Let's begin with a phenylalanine near the start of the target's chain, an aromatic ring in a mostly helical site that also held several acidic residues. Our target was a DinB family protein from Flavobacterium, and our binder a 93-residue minibinder. Every structure and outcome here was a computational prediction, and none came from an assay.

The target sequence: MIHFYAYQIEEIIKETKKSHLININWDYSFKSSADKWSKSEVMGHLIDSAINNLRRFTESQFSEKPYLVTAYNQDELVRVNKYQKKKFEDLLKLWCQLNKQIAFILKDVSEEQLKTKINLYDLSICDLEFLIEDYITHMRHHLKQIFEE

The starting binder: MDREDLSPEEQLREAKRLLMAAYEAYGGANPREMAKAFRDEIKSVPLPDEDKNELFAIRLDFFGSAQKPEDYEASRAELLDDLRAFFARRGLA

Computed backbone of the complex, before any changes:
Amino acid sequence: MIHFYAYQIEEIIKETKKSHLININWDYSFKSSADKWSKSEVMGHLIDSAINNLRRFTESQFSEKPYLVTAYNQDELVRVNKYQKKKFEDLLKLWCQLNKQIAFILKDVSEEQLKTKINLYDLSICDLEFLIEDYITHMRHHLKQIFEE
Amino acid sequence: MDREDLSPEEQLREAKRLLMAAYEAYGGANPREMAKAFRDEIKSVPLPDEDKNELFAIRLDFFGSAQKPEDYEASRAELLDDLRAFFARRGLA
């Protein structure tokens, strides 16, 4: 049995740590305008994504089906958590630990659990596997925003 | 014994055949069905886990980029290019 999702997340963690070390001297708090997130704020957004999705991936395994997913306000969370005021290294550490826990639980998710029905806030139905895939692609998108832009 | 009869090159040819067939068969209007079919095919192809993980990353890129209908054809073209590159790097153009 291959746990591709846990493997992908573990590789992303390794790559992100390397990318930070290569770019250790960047100003991660730089903001090109008041309306744009800094690199630190983008990492904070990834922390918020990890927190919410760790909850979803765990609770869906024991909750009534279909499991209800609620949206969260990404801009308000980034502002209220004050990620702009934190050292990038501290944000990276928190993001790493959250994703290590996500990878850990995903190693044990069965093919049957991946079929768990999810009720999205737009009333559409998907499954847990889609939610995990969406989490990973969203994370990769924003990591590119941090390290490749 | 059948698994032991396939050389690494024969494994690559069979994997290419299966993945290209899936690409052609599921080129319809539903990107979720395409992505799911590709995921299922990658799980079954006769390749080592390291190669399957690389293919899975390629498929995840397609899944992420093809979320909107207007992006589907460009995302499909990129998927095909990535698959061709995967096999070309392994000596199978």

That phenylalanine was F4. The binder's third helix lay across it and reached along to target E133 and T137, while its second helix faced target E111, E129 and F130. Each new design was made from the best design so far and compared with it.

## Design 1: position 60

In the mutant with L to N at position 60, predicted binding was greatly diminished. This third-helix leucine had rested against target Q8, E133 and T137. With asparagine, similar in size but polar, the binder could not be placed reliably.

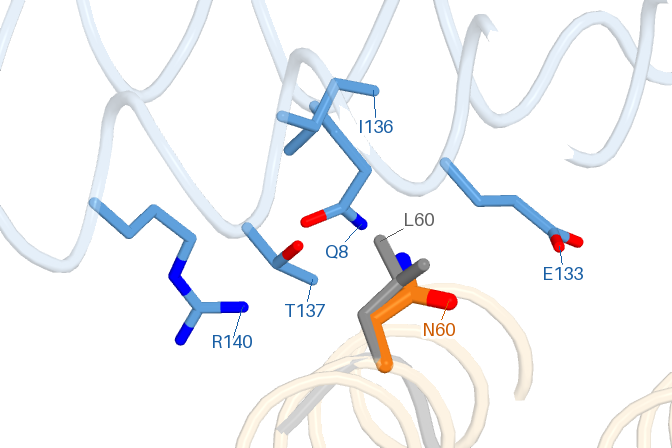
L to N at position 60, overlaid on the earlier pose, with the old side chain gray, the new one orange, and target Q8, E133 and T137 blue. These views use one predicted model apiece and draw its polar contacts as dashes; some don't hold up in repeat predictions, and the text doesn't count them.

## Design 2: position 60

Scoring L to G at position 60 suggested much poorer binding. Glycine left no side chain to meet the target, and no dependable pose emerged. Together, the two substitutions implied a need for nonpolar bulk here, and leucine stayed.

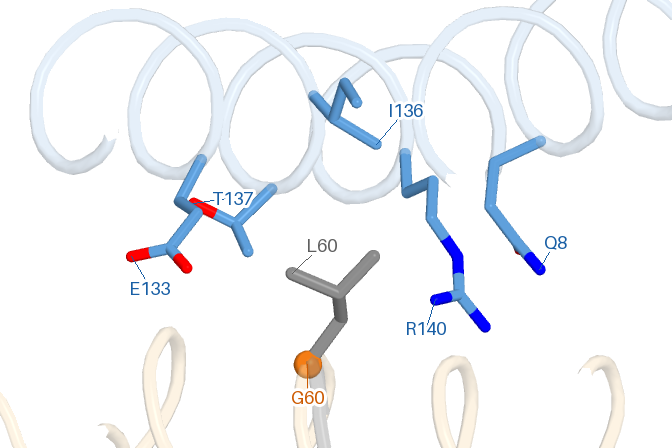
L to G at position 60, overlaid on the earlier pose near target Q8, E133 and T137.

## Design 3: positions 52 and 59

Against the target, the variant with K to A at position 52 and R to Y at position 59 was predicted to perform far better than the starting binder. Both positions lay in the third helix. Alanine kept lysine's contact with target F4, while tyrosine traded arginine's salt bridge to target E133 for a hydrogen bond and packing against that same glutamate. Either change could have been responsible, and both were carried forward.

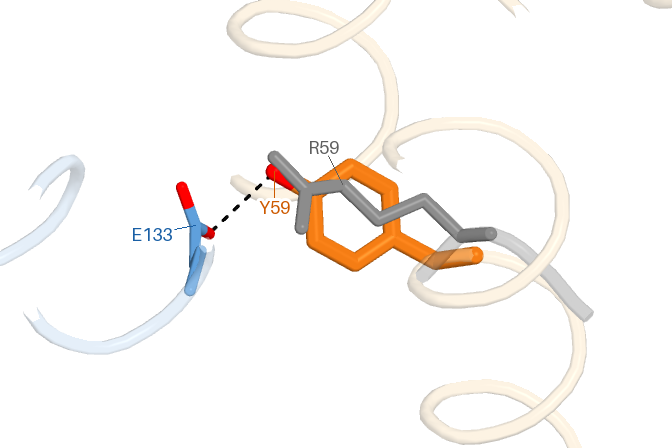
R to Y at position 59, beside target E133.

## Design 4: position 39

With R to M at position 39, modelled binding fell sharply. From the second helix, arginine had formed salt bridges with target E129 and E133. Methionine offered length without charge, which probably explained why no convincing complex appeared.

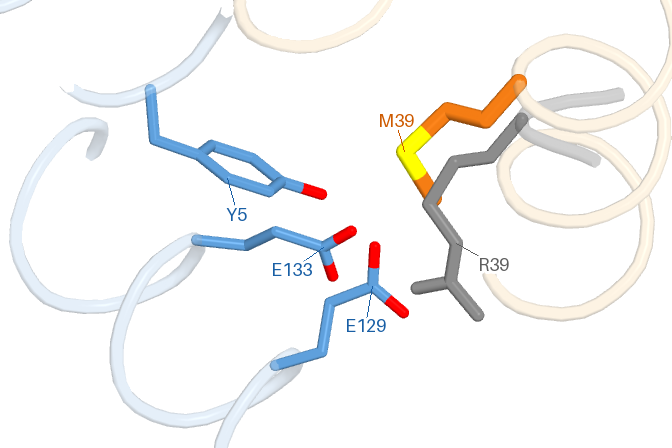
R to M at position 39, with target Y5, E129 and E133.

## Design 5: position 53

The prediction for N to S at position 53 pointed to much poorer binding. Like asparagine, this third-helix serine touched target Y7 and made a backbone hydrogen bond with target Q8. It even added a hydrogen bond to Q8, so the contacts did not explain the loss.

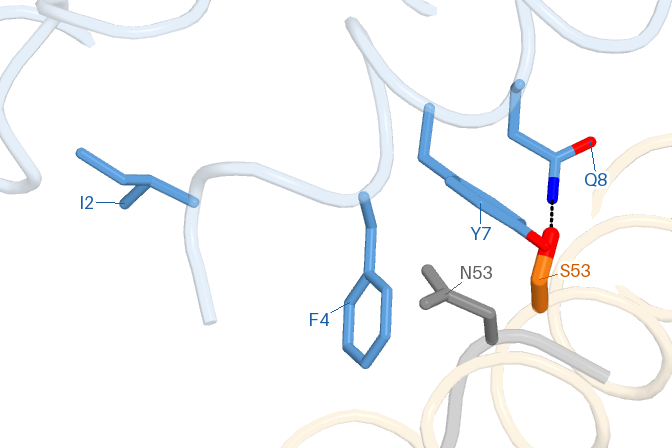
N to S at position 53, with target F4, Y7 and Q8.

## Design 6: position 63

The variant with F to Y at position 63 was expected to perform worse than the best design so far. The ring, late in the third helix, still met target F130 and T137 but lost target E133. Perhaps the added hydroxyl was awkward to accommodate and shifted the ring.

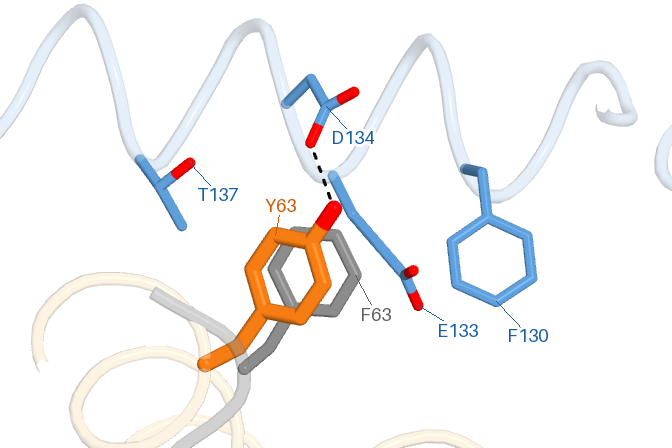
F to Y at position 63, among target F130, E133, D134 and T137.

## Design 7: position 56

For the mutant with F to G at position 56, computed binding was diminished. Phenylalanine had lain against target F4 and Y5, whereas glycine only grazed target F4 and Q8. Binder L60 gained contact with target I136, but binder D49 and A52 lost target I2 and F4, respectively. Removing the ring seemed to loosen this stretch of the third helix.

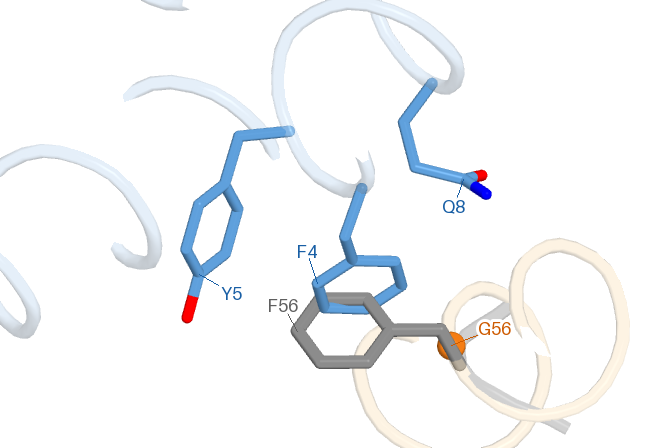
F to G at position 56, facing target F4, Y5 and Q8.

## Design 8: positions 43 and 57

Scoring K to L at position 43 with A to H at position 57 suggested far poorer binding. The second-helix lysine had leaned on target F4 and formed salt bridges with target E111 and E129, while the alanine had merely brushed target Q8. The new binder's placement was uncertain. Lost charge was a plausible cause, though histidine could have contributed.

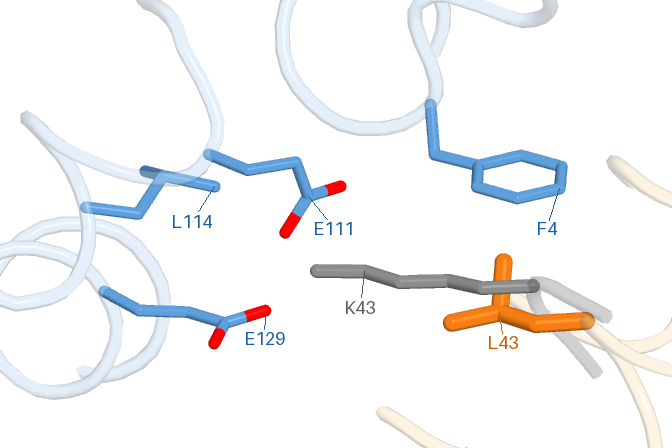
K to L at position 43, with target F4, E111 and E129.

## Design 9: position 43

Against the target, the variant with K to E at position 43 was predicted to fare far worse than the best design so far. No trustworthy pose was found. This time the lysine alone had changed, and a negative charge between target E111 and E129 would likely have turned attraction into repulsion.

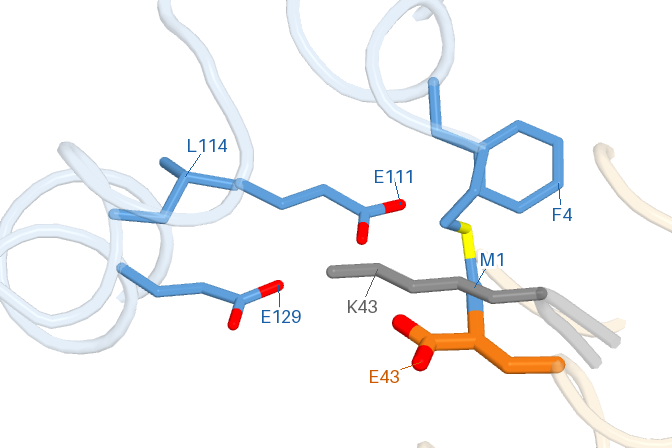
K to E at position 43, near target F4, E111 and E129.

## Design 10: positions 39 and 53

With R to Y at position 39 and N to S at position 53, predicted binding dropped steeply. Tyrosine could not replace arginine's salt bridges to target E129 and E133, and the complex had no clear arrangement. But remember that the serine had been costly alone, so we could not blame tyrosine for everything.

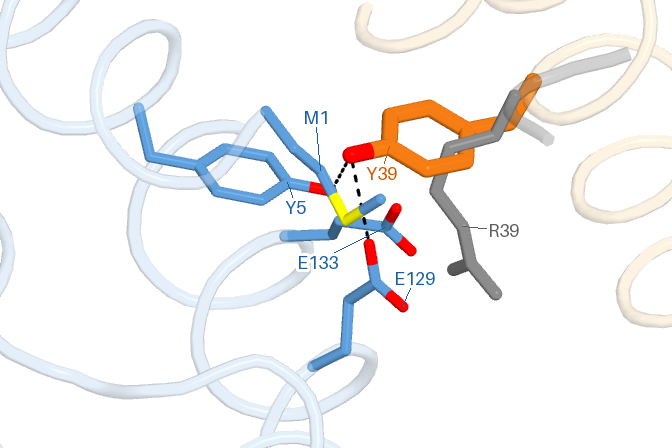
R to Y at position 39, with target Y5, E129 and E133.

## Design 11: positions 56 and 57

The calculation for F to V at position 56 with A to L at position 57 indicated poorer binding. Valine reached target F4 but not Y5, and leucine only skimmed target Q8 and R140. Binder I42 picked up target M1, while binder D49 and L60 lost target I2 and Q8, respectively. Valine may have been too short to stand in for the ring, although it was never tried alone.

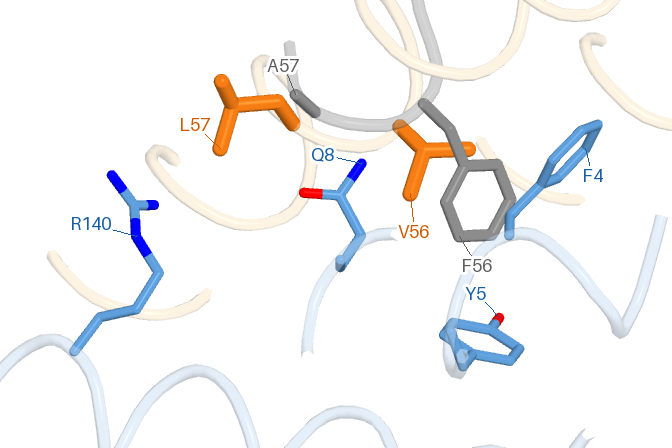
F to V at position 56 and A to L at position 57, with target F4, Y5, Q8 and R140.

## Design 12: positions 38 and 53

The variant with F to V at position 38 and N to H at position 53 was predicted to outperform the best design so far. Position 38, in the second helix, made no lasting target contact before or after. Histidine kept asparagine's contacts with target Y7 and Q8 and added packing on target F4, while binder F63 gained target D134. A flat ring plausibly suited those aromatic neighbours, but neither change was isolated. Both were kept.

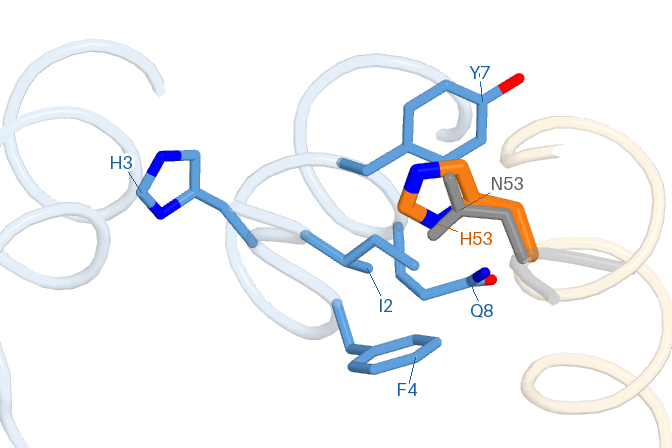
N to H at position 53, among target F4, Y7 and Q8.

## Design 13: positions 49 and 52

In the mutant with D to F at position 49 and A to S at position 52, modelled binding was diminished. Early in the third helix, phenylalanine met target Y7 where aspartate had met target I2. Serine still touched target F4, and binder F56 gained target Q8. The cost may have come from leaving I2, or from putting a polar hydroxyl beside F4.

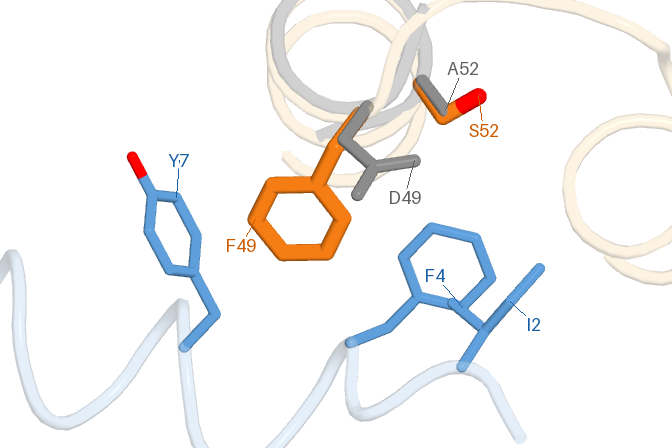
D to F at position 49 and A to S at position 52, with target I2, F4 and Y7.

## Design 14: position 52

Scoring A to L at position 52 suggested better binding. Leucine sat against target F4, as alanine had, and binder K43 regained packing on target E111 seen in earlier models. The larger nonpolar side chain probably covered the F4 ring more fully. This change was carried forward.

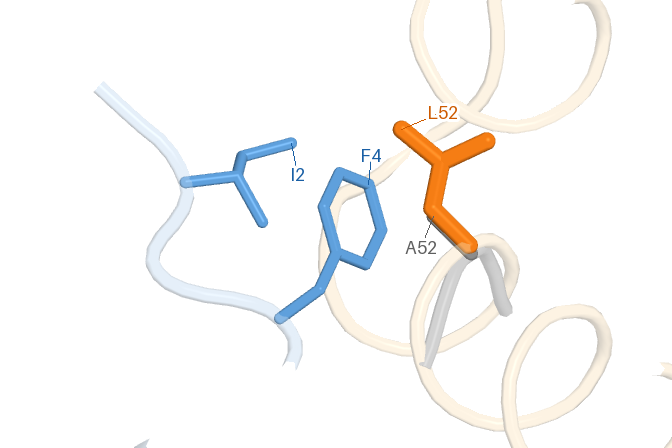
A to L at position 52, beside target I2 and F4.

## Design 15: positions 39 and 60

Against the target, the variant with R to Y at position 39 and L to F at position 60 was expected to do far worse than the best design so far. It gave no credible pose. Arginine's charge pairing with target E129 and E133 was no longer possible, and phenylalanine may have crowded leucine's spot by target Q8 and E133. We could not separate those effects.

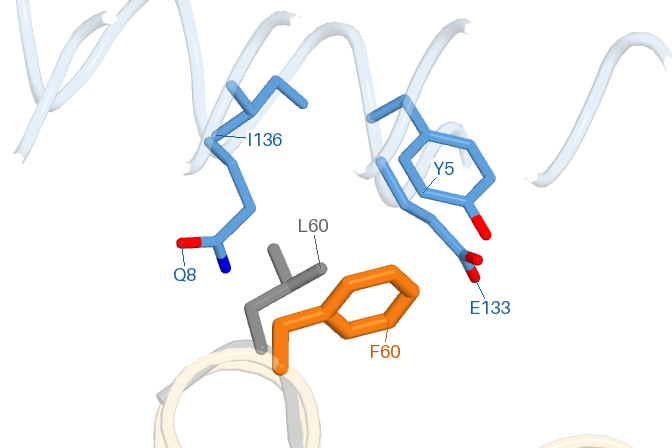
L to F at position 60, overlaid on the earlier pose near target Y5, Q8, E133 and I136.

## Design 16: positions 39 and 43

With R to Y at position 39 and K to P at position 43, predicted binding was greatly diminished. The positive charges that had met target E111, E129 and E133 were gone, and the binder's position was left in doubt. Proline may also have distorted the second helix.

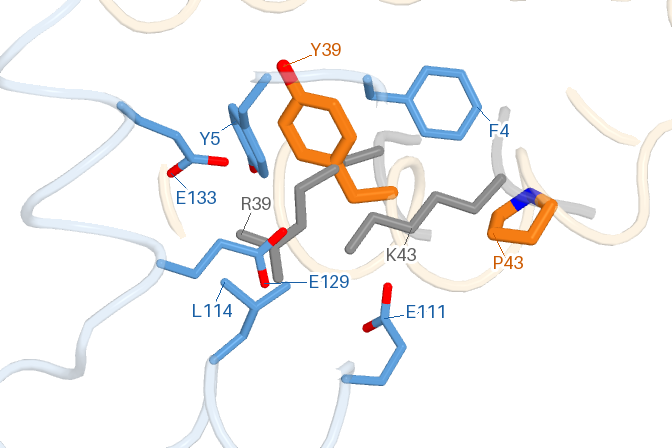
R to Y at position 39 and K to P at position 43, overlaid on the earlier pose near target E111, E129 and E133.

## What the target wanted

The best overall was design 14, predicted to bind far better than the start. It carried V38, L52, H53 and Y59.

Its sequence: MDREDLSPEEQLREAKRLLMAAYEAYGGANPREMAKAVRDEIKSVPLPDEDLHELFAIYLDFFGSAQKPEDYEASRAELLDDLRAFFARRGLA

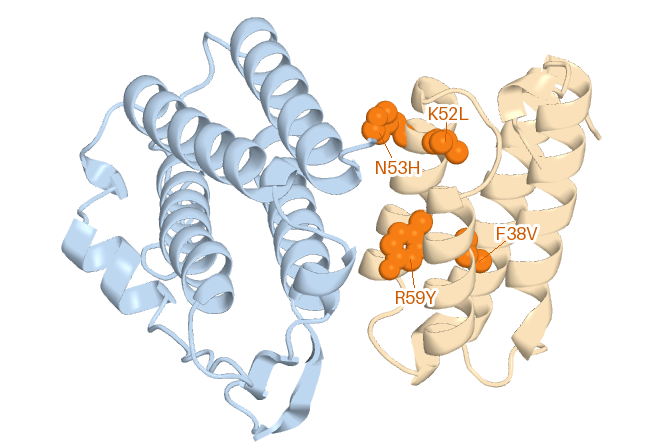
The whole final complex, with the target pale blue, the binder pale orange, and side chains that differ from the start as orange spheres.

So what should you take away? On the binder's second helix, the predictions favored positive side chains, R39 and K43, facing target E111, E129 and E133. On the third, they favored nonpolar or ring-shaped side chains around target F4, Y5 and Y7, supplied by L52, H53 and F56, with D49 beside target I2. Further along, they favored leucine at 60 against target Q8 and E133, and phenylalanine at 63 against target F130 and T137. Binder Y59 hydrogen-bonded to target E133, though it, H53 and V38 were supported only as parts of paired changes.

The predictions argued against removing the charge at binder position 39 or reversing it at 43, shrinking 56, putting glycine or a polar residue at 60, and using serine at 53 or tyrosine at 63.